Student: How does a binder cover exposed hydrophobic side chains when acidic residues and polar loop backbone lie right beside them? That is the problem at this site on an Aspergillus CENP-V/GFA domain-containing protein.

The target: MPLSGHCLCKAVTYTVDVDAPLIVGYDHCDDCQRQSGSTYSLVAVVPKDKLTVKGPIKKWSGTGSSGHAVHRLFCSDCGSPIAHDPDAAPEIIALKAGTFDTEIKKNLKPDTEIWTVSKLPFCQEHLEKPFKNMPE

The starting minibinder: GSLQERLEKRLYANPEYVKIAKKLSEFEKARLIARVAIQFIDGKAITDEMVDAIIRRVLREIN

Here is the predicted structure of the unmutated complex.
Amino acid sequence: MPLSGHCLCKAVTYTVDVDAPLIVGYDHCDDCQRQSGSTYSLVAVVPKDKLTVKGPIKKWSGTGSSGHAVHRLFCSDCGSPIAHDPDAAPEIIALKAGTFDTEIKKNLKPDTEIWTVSKLPFCQEHLEKPFKNMPE
Amino acid sequence: GSLQERLEKRLYANPEYVKIAKKLSEFEKARLIARVAIQFIDGKAITDEMVDAIIRRVLREIN
Repeated sequence: MPLSGHCLCKAVTYTVDVDAPLIVGYDHCDDCQRQSGSTYSLVAVVPKDKLTVKGPIKKWSGTGSSGHAVHRLFCSDCGSPIAHDPDAAPEIIALKAGTFDTEIKKNLKPDTEIWTVSKLPFCQEHLEKPFKNMPE
Repeated sequence: GSLQERLEKRLYANPEYVKIAKKLSEFEKARLIARVAIQFIDGKAITDEMVDAIIRRVLREIN
């Protein structure tokens, strides 16, 4: 069964021609907090070539410390964040999992937690073995 | 070469991956790549040493 979702106003819709995301993760990155307006993002990584998006999608592009752009997709009508499209990993895209259809997002099984070095102190870690950022 | 190509090259050369590679489906391989690649979705700098450490941890968790 393909995955599907939409923005708050329903003008943007998408489908993913897969049965499940490759991975689902809690992302505590500071940029995710700002872009979502929340304590973290829940993201679902899917193959980009399996994603079809319709409607008034717009992107805002920033360059991170890697030197590679991240294109952040959102609905131009209502502002709902839809996806991160990272140039550094061009074969994947990270969907904002809160935009999946409700029955899909209720059944997700998050299995990674990243960037906890930026986790807000009142937010609990969700998984036993998170990734902080693994600096050397 | 893309950063994803670099990640794949490092993963495929890891001795622990080589031990199990023939047992993995194409989906399982894509999922392993995604568990490492998710670190790149925010545009933060990640060194080859960090990539190797993430790969070792991901492979340890499946064995």

Tutor: All structures and outcomes here are computed, with no experimental check. Each design is compared with the template, the best binder so far.

Student: Binder Ser2 touches target Pro90, and Ile54 lies against target Phe131 and Met134. Would p.Ser2Phe + p.Ile54Val be a stronger or weaker candidate?

Tutor: Neither; it is predicted to be equivalent. Phe2 meets target Ala88, while the shorter Val54 only grazes Phe131. Neither substitution is kept.

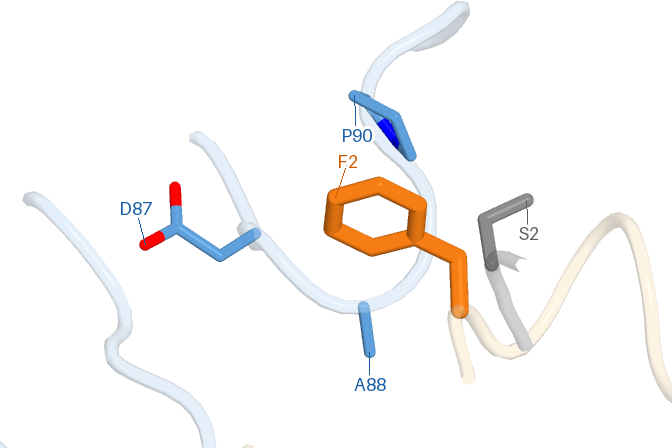
Substitution p.Ser2Phe, old side chain gray and new orange, with target Asp87, Ala88 and Pro90 in blue. Here and below, any dashes link polar atoms that lie close in one sampled model; the text counts only contacts that most of the models share.

Student: Binder Leu3 touches target His68 and Ala88, and Gly43 makes backbone hydrogen bonds with target Ser65 and Ser66. Does p.Leu3Tyr + p.Gly43Leu retain, exceed or fall short of the template's binding?

Tutor: It falls short in the prediction, and the binder cannot be placed reliably. The close loop pairing may need glycine, although Tyr3 could also be responsible.

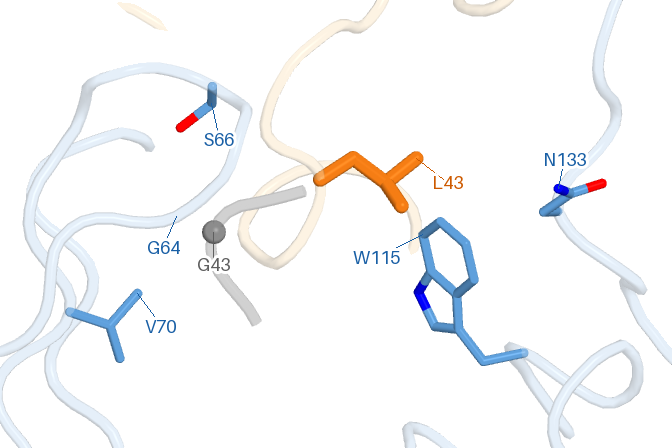
Substitution p.Gly43Leu, laid onto the template's pose, near target Gly64 and Ser66.

Student: Binder Gln4, following Leu3 in helix 1, hydrogen-bonds to target Ala88 and Glu91. What's p.Leu3Met + p.Gln4Glu likely to do to binding?

Tutor: Likely nothing, as modelled, so the template stays. Met3 rests on target Ala88 and Ala89, and Glu4 still touches Glu91 despite their like charges.

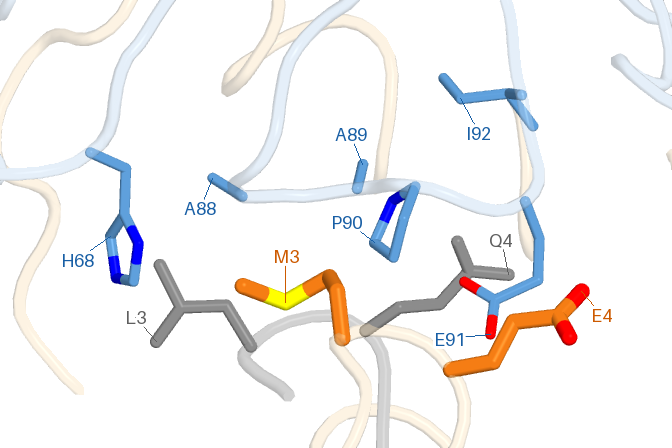
Substitutions p.Leu3Met + p.Gln4Glu with target Ala88, Ala89 and Glu91.

Student: In the binder's loop, Lys44 forms a salt bridge with target Asp31 and touches Trp115, while Ala45 contacts target Ser65. Does p.Lys44Asn + p.Ala45Gly gain affinity?

Tutor: No, predicted affinity is unchanged, as is the template. Asn44 still touches Trp115 and Gly45 keeps a backbone bond to Ser65, suggesting the salt bridge is dispensable.

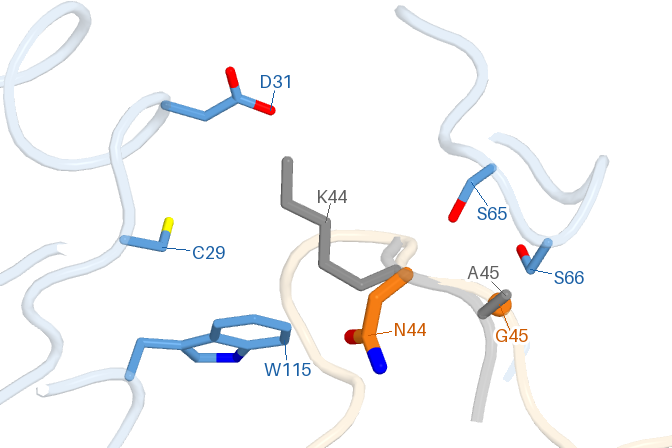
Substitutions p.Lys44Asn + p.Ala45Gly with target Asp31, Ser65 and Trp115.

Student: Given Gln4's hydrogen bonds to target Ala88 and Glu91, does p.Gln4Ile leave binding intact?

Tutor: Yes, and predicted binding improves, making this the template. Ile4 lies against target Ala89 and Glu91, and binder Ser2 gains a hydrogen bond to Glu91. Nonpolar packing may suit this target loop better than glutamine or glutamate does.

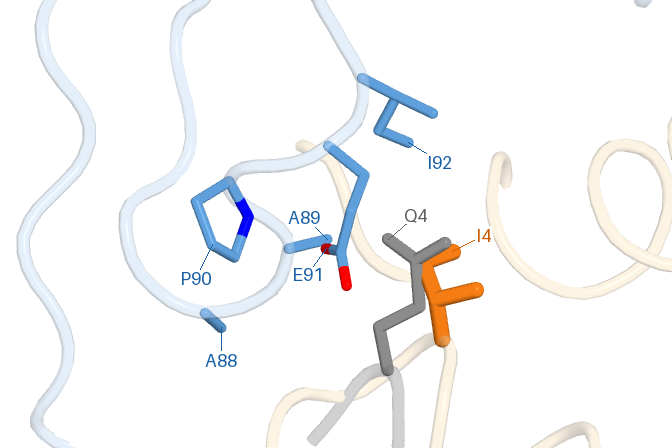
Substitution p.Gln4Ile with target Ala89 and Glu91.

Student: Binder Asp42 sits near target Asp27, touches Cys29 and hydrogen-bonds to His84. I'm deciding whether to order p.Asp42Ile. Does it bind better or worse?

Tutor: Worse; predicted binding drops. Ile42 touches target Cys29 and Trp115 but loses the His84 bond, which probably matters more than relieving charge repulsion.

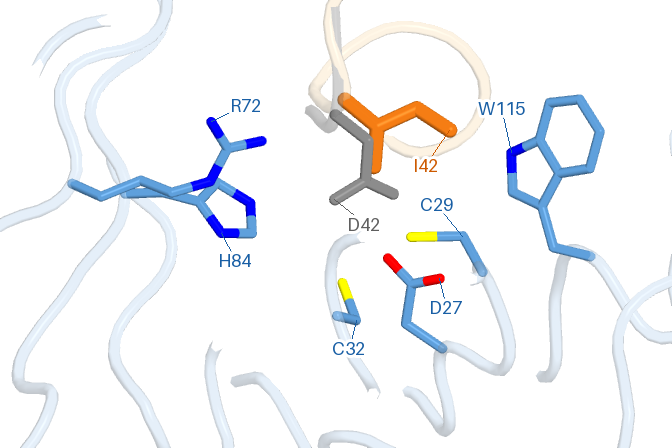
Substitution p.Asp42Ile with target Asp27, Cys29, His84 and Trp115.

Student: Binder Arg57, in helix 4, bonds to the backbone of target Lys129 and Pro130 and leans on Phe131. Would p.Arg57Met be stronger or weaker?

Tutor: Neither, by prediction, so arginine stays. Met57 contacts target Phe131 and Pro135, perhaps making up in packing what it loses in hydrogen bonds.

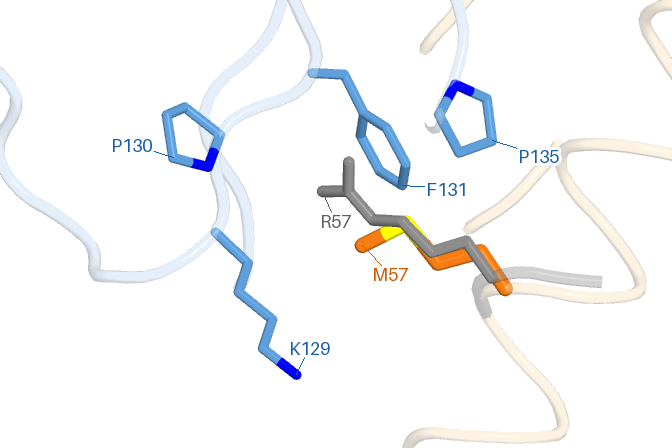
Substitution p.Arg57Met with target Lys129, Pro130, Phe131 and Pro135.

Student: In binder helix 3, Ala34 touches target Leu22 and Ile23, while Gln39 touches target Phe131 and makes a backbone bond to Trp115. Does p.Ala34Thr + p.Gln39His retain, exceed or fall short of the template's binding?

Tutor: It far exceeds it in the prediction and becomes the template. Those contacts persist, Thr34 also reaches target Val45, and His39 adds target Ile114 and a hydrogen bond to Asn133. Fuller packing and the new bond may both help, but their shares cannot be separated.

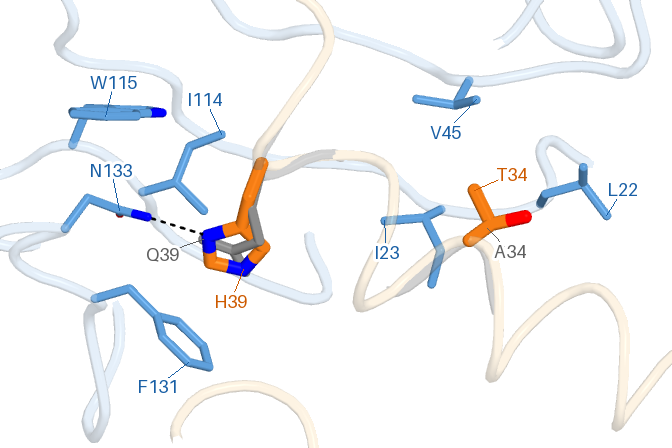
Substitutions p.Ala34Thr + p.Gln39His with target Val45, Ile114 and Asn133.

Student: Binder His39 now bonds to target Asn133, and Asp42 to target His84. What's p.His39Leu + p.Asp42Asn likely to do?

Tutor: Diminish predicted binding greatly. Leu39 touches target Ile114 and Met134 but loses the bonds to Trp115 and Asn133. Asn42 bonds to target Asp27 and His84, so leucine is the likelier cause, though it is not isolated.

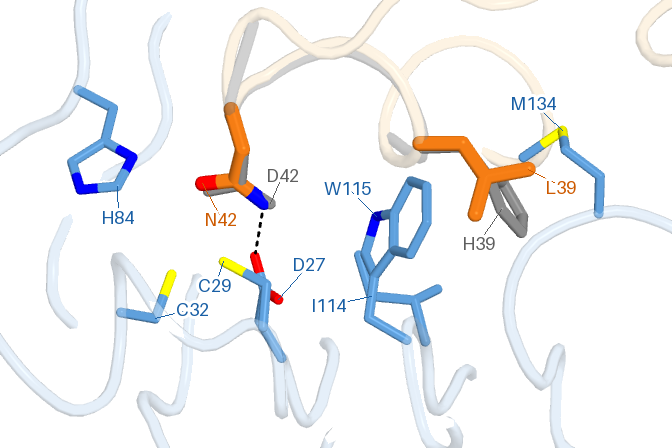
Substitutions p.His39Leu + p.Asp42Asn with target Asp27, His84, Ile114 and Met134.

Student: Binder Ile41 rests on target Val43 and Ala94, and Glu61 hardly reaches target Lys129. Does p.Ile41Met + p.Glu61Asp gain affinity?

Tutor: Yes, computed affinity improves, and both join the template. Met41 extends across target Val45, Pro86, Ile92, Ile93 and Ala94, while Asp61 forms a salt bridge with Lys129. A flexible chain fitting that hydrophobic patch, the charge pair, or both could explain it.

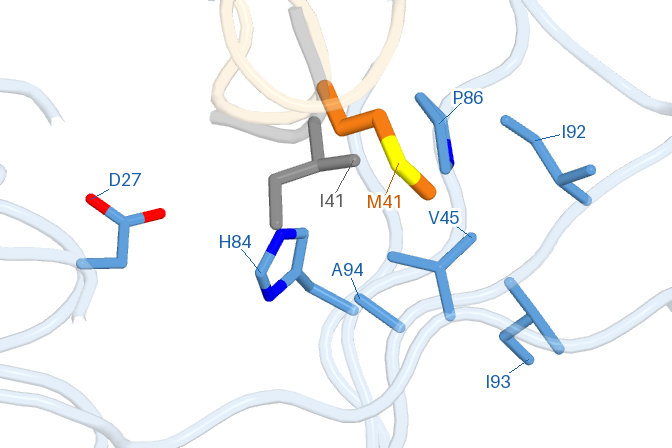
Substitution p.Ile41Met with target Val45, Pro86, Ile92, Ile93 and Ala94.

Student: Binder His39 sits against target Ile114 and Phe131, and Ala45 against target Ser65. Does p.His39Lys + p.Ala45Ile leave binding intact?

Tutor: No, it severely impairs modelled binding, and the binder shifts. Lys39 keeps only Phe131, and Ile45 finds no stable partner. Lost hydrogen bonds at either position may contribute.

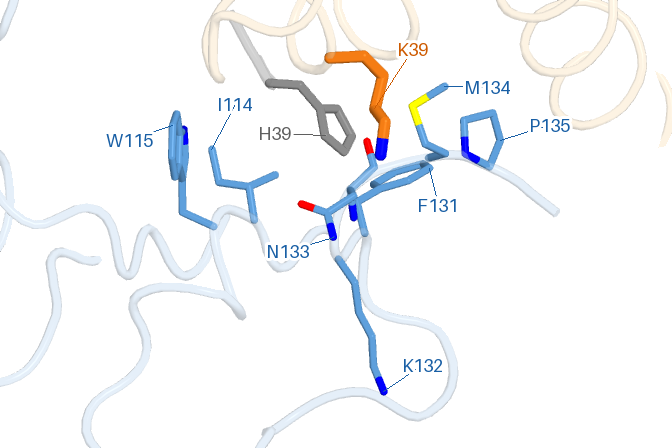
Substitution p.His39Lys with target Ile114, Trp115, Phe131 and Asn133.

Student: Binder Ile4 now touches target Glu91 and Ile92, and Thr34 touches target Leu22, Ile23 and Val45. If I order p.Ile4Gln + p.Thr34Ala, should I expect better or worse binding?

Tutor: Worse; predicted binding drops. Gln4 loses Ile92 and Ala34 loses Val45. This fits the earlier benefit of Ile4, without proving a separate one for Thr34.

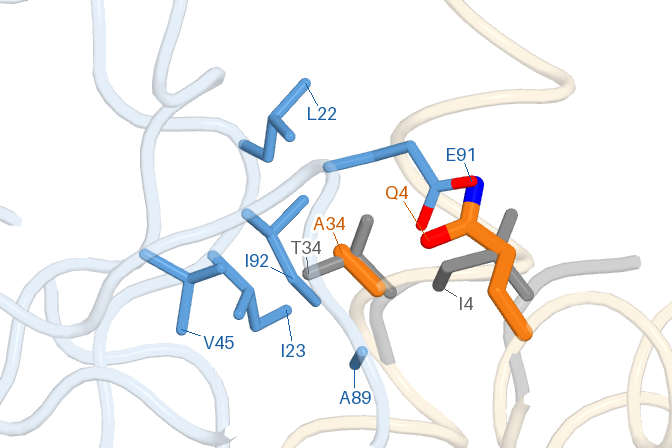
Substitutions p.Ile4Gln + p.Thr34Ala with target Val45, Glu91 and Ile92.

Student: Binder Ser2 hydrogen-bonds to target Glu91. Would p.Ser2Lys be a stronger or weaker candidate?

Tutor: Neither; it is computed as equivalent and is not kept. Lys2 bonds backbone to backbone with target Ala88, which requires no particular side chain.

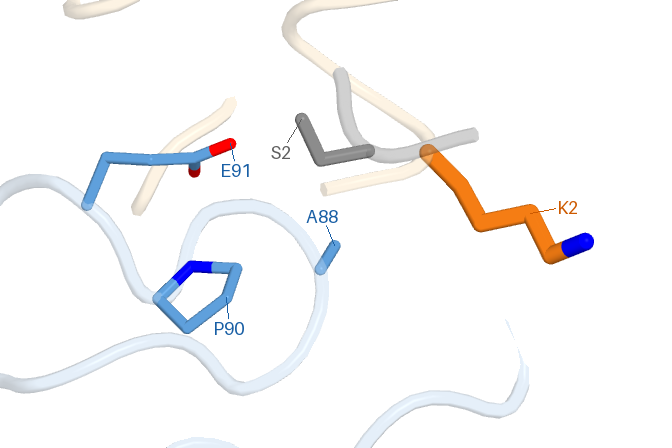
Substitution p.Ser2Lys with target Ala88, Pro90 and Glu91.

Student: Binder His39 combines ring packing with its bond to target Asn133. Does p.His39Phe retain, exceed or fall short of the template's binding?

Tutor: It is predicted to fall short. Phe39 contacts target Ile114, Trp115, Phe131 and Met134 and keeps the backbone bond, but loses Asn133. Broader packing apparently cannot replace histidine's polar ring.

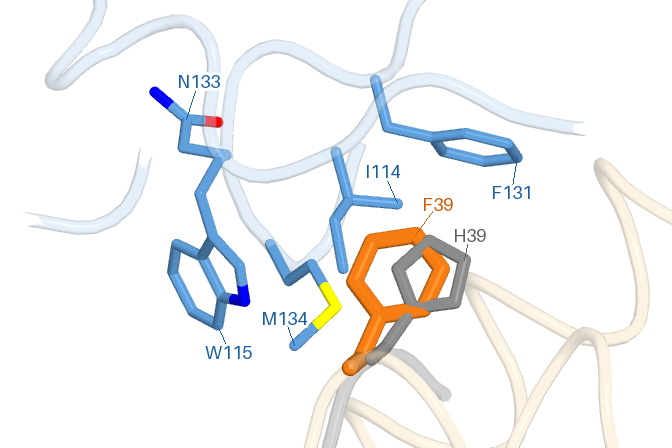
Substitution p.His39Phe with target Trp115, Phe131 and Asn133.

Student: Binder Glu5 lies near target Glu91, another acid. What's p.Glu5Lys likely to do?

Tutor: Likely nothing, by prediction, so Glu5 stays. Lys5 only brushes Glu91, so charge here probably matters little.

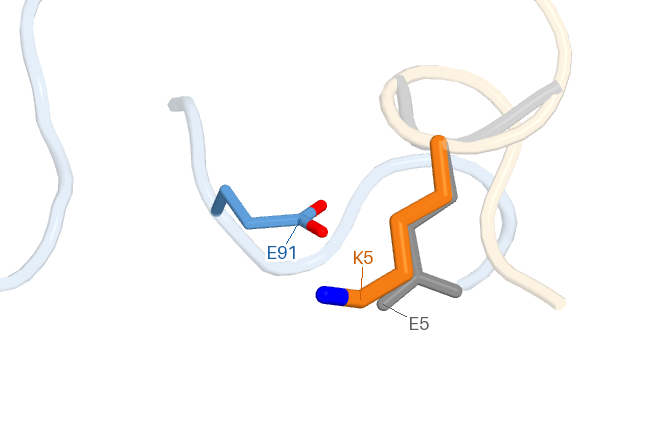
Substitution p.Glu5Lys with target Glu91.

Student: Binder Phe27 covers target Leu22, and Asp42 bonds to target His84. Does p.Phe27Lys + p.Asp42Glu gain affinity?

Tutor: No, it reduces predicted affinity, despite salt bridges from Lys27 to target Asp19 and from Glu42 to target Arg72. Glu42 keeps the His84 bond but lies near both target Asp27 and Asp31. That repulsion, the lost packing from Phe27, or the accompanying loss of His39's bond to Asn133 may outweigh the bridges.

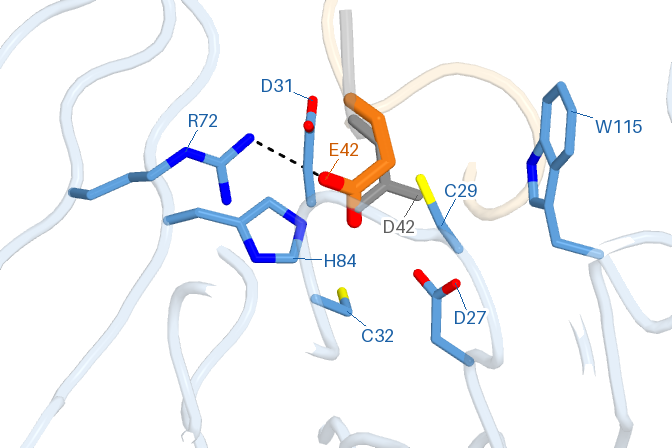
Substitution p.Asp42Glu with target Asp27, Asp31, Arg72 and His84.

Student: Which design is best overall?

Tutor: The one carrying p.Gln4Ile + p.Ala34Thr + p.Gln39His + p.Ile41Met + p.Glu61Asp. It is predicted to bind far better than the start, with a confidently modelled interface.

Its sequence: GSLIERLEKRLYANPEYVKIAKKLSEFEKARLITRVAIHFMDGKAITDEMVDAIIRRVLRDIN

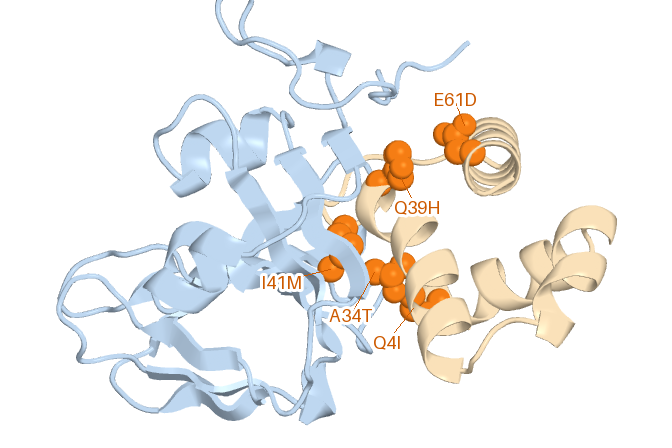
The final complex, target pale blue and binder pale orange, with side chains that differ from the start as orange spheres.

Student: So what does this target want from a binder?

Tutor: The predictions favor hydrophobic packing with well-placed hydrogen bonds. Binder Phe27, Thr34, Ile38 and Met41 cover the target's nonpolar strands, and Ile4 lies against target Glu91 and Ile92. On the polar side, they favor His39 reaching target Asn133, Asp42 bonding to target His84, and small residues at binder positions 43 and 45 beside target Ser65. Asp61 pairs with target Lys129, though among the kept substitutions only Ile4 shows a gain on its own.

They disfavor trading hydrogen bonds for hydrophobic bulk at binder positions 39 and 42, and possibly enlarging 43 or 45. Charge changes at binder positions 2, 5, 44 and 57 seem to matter little, and a new salt bridge does not guarantee better predicted binding.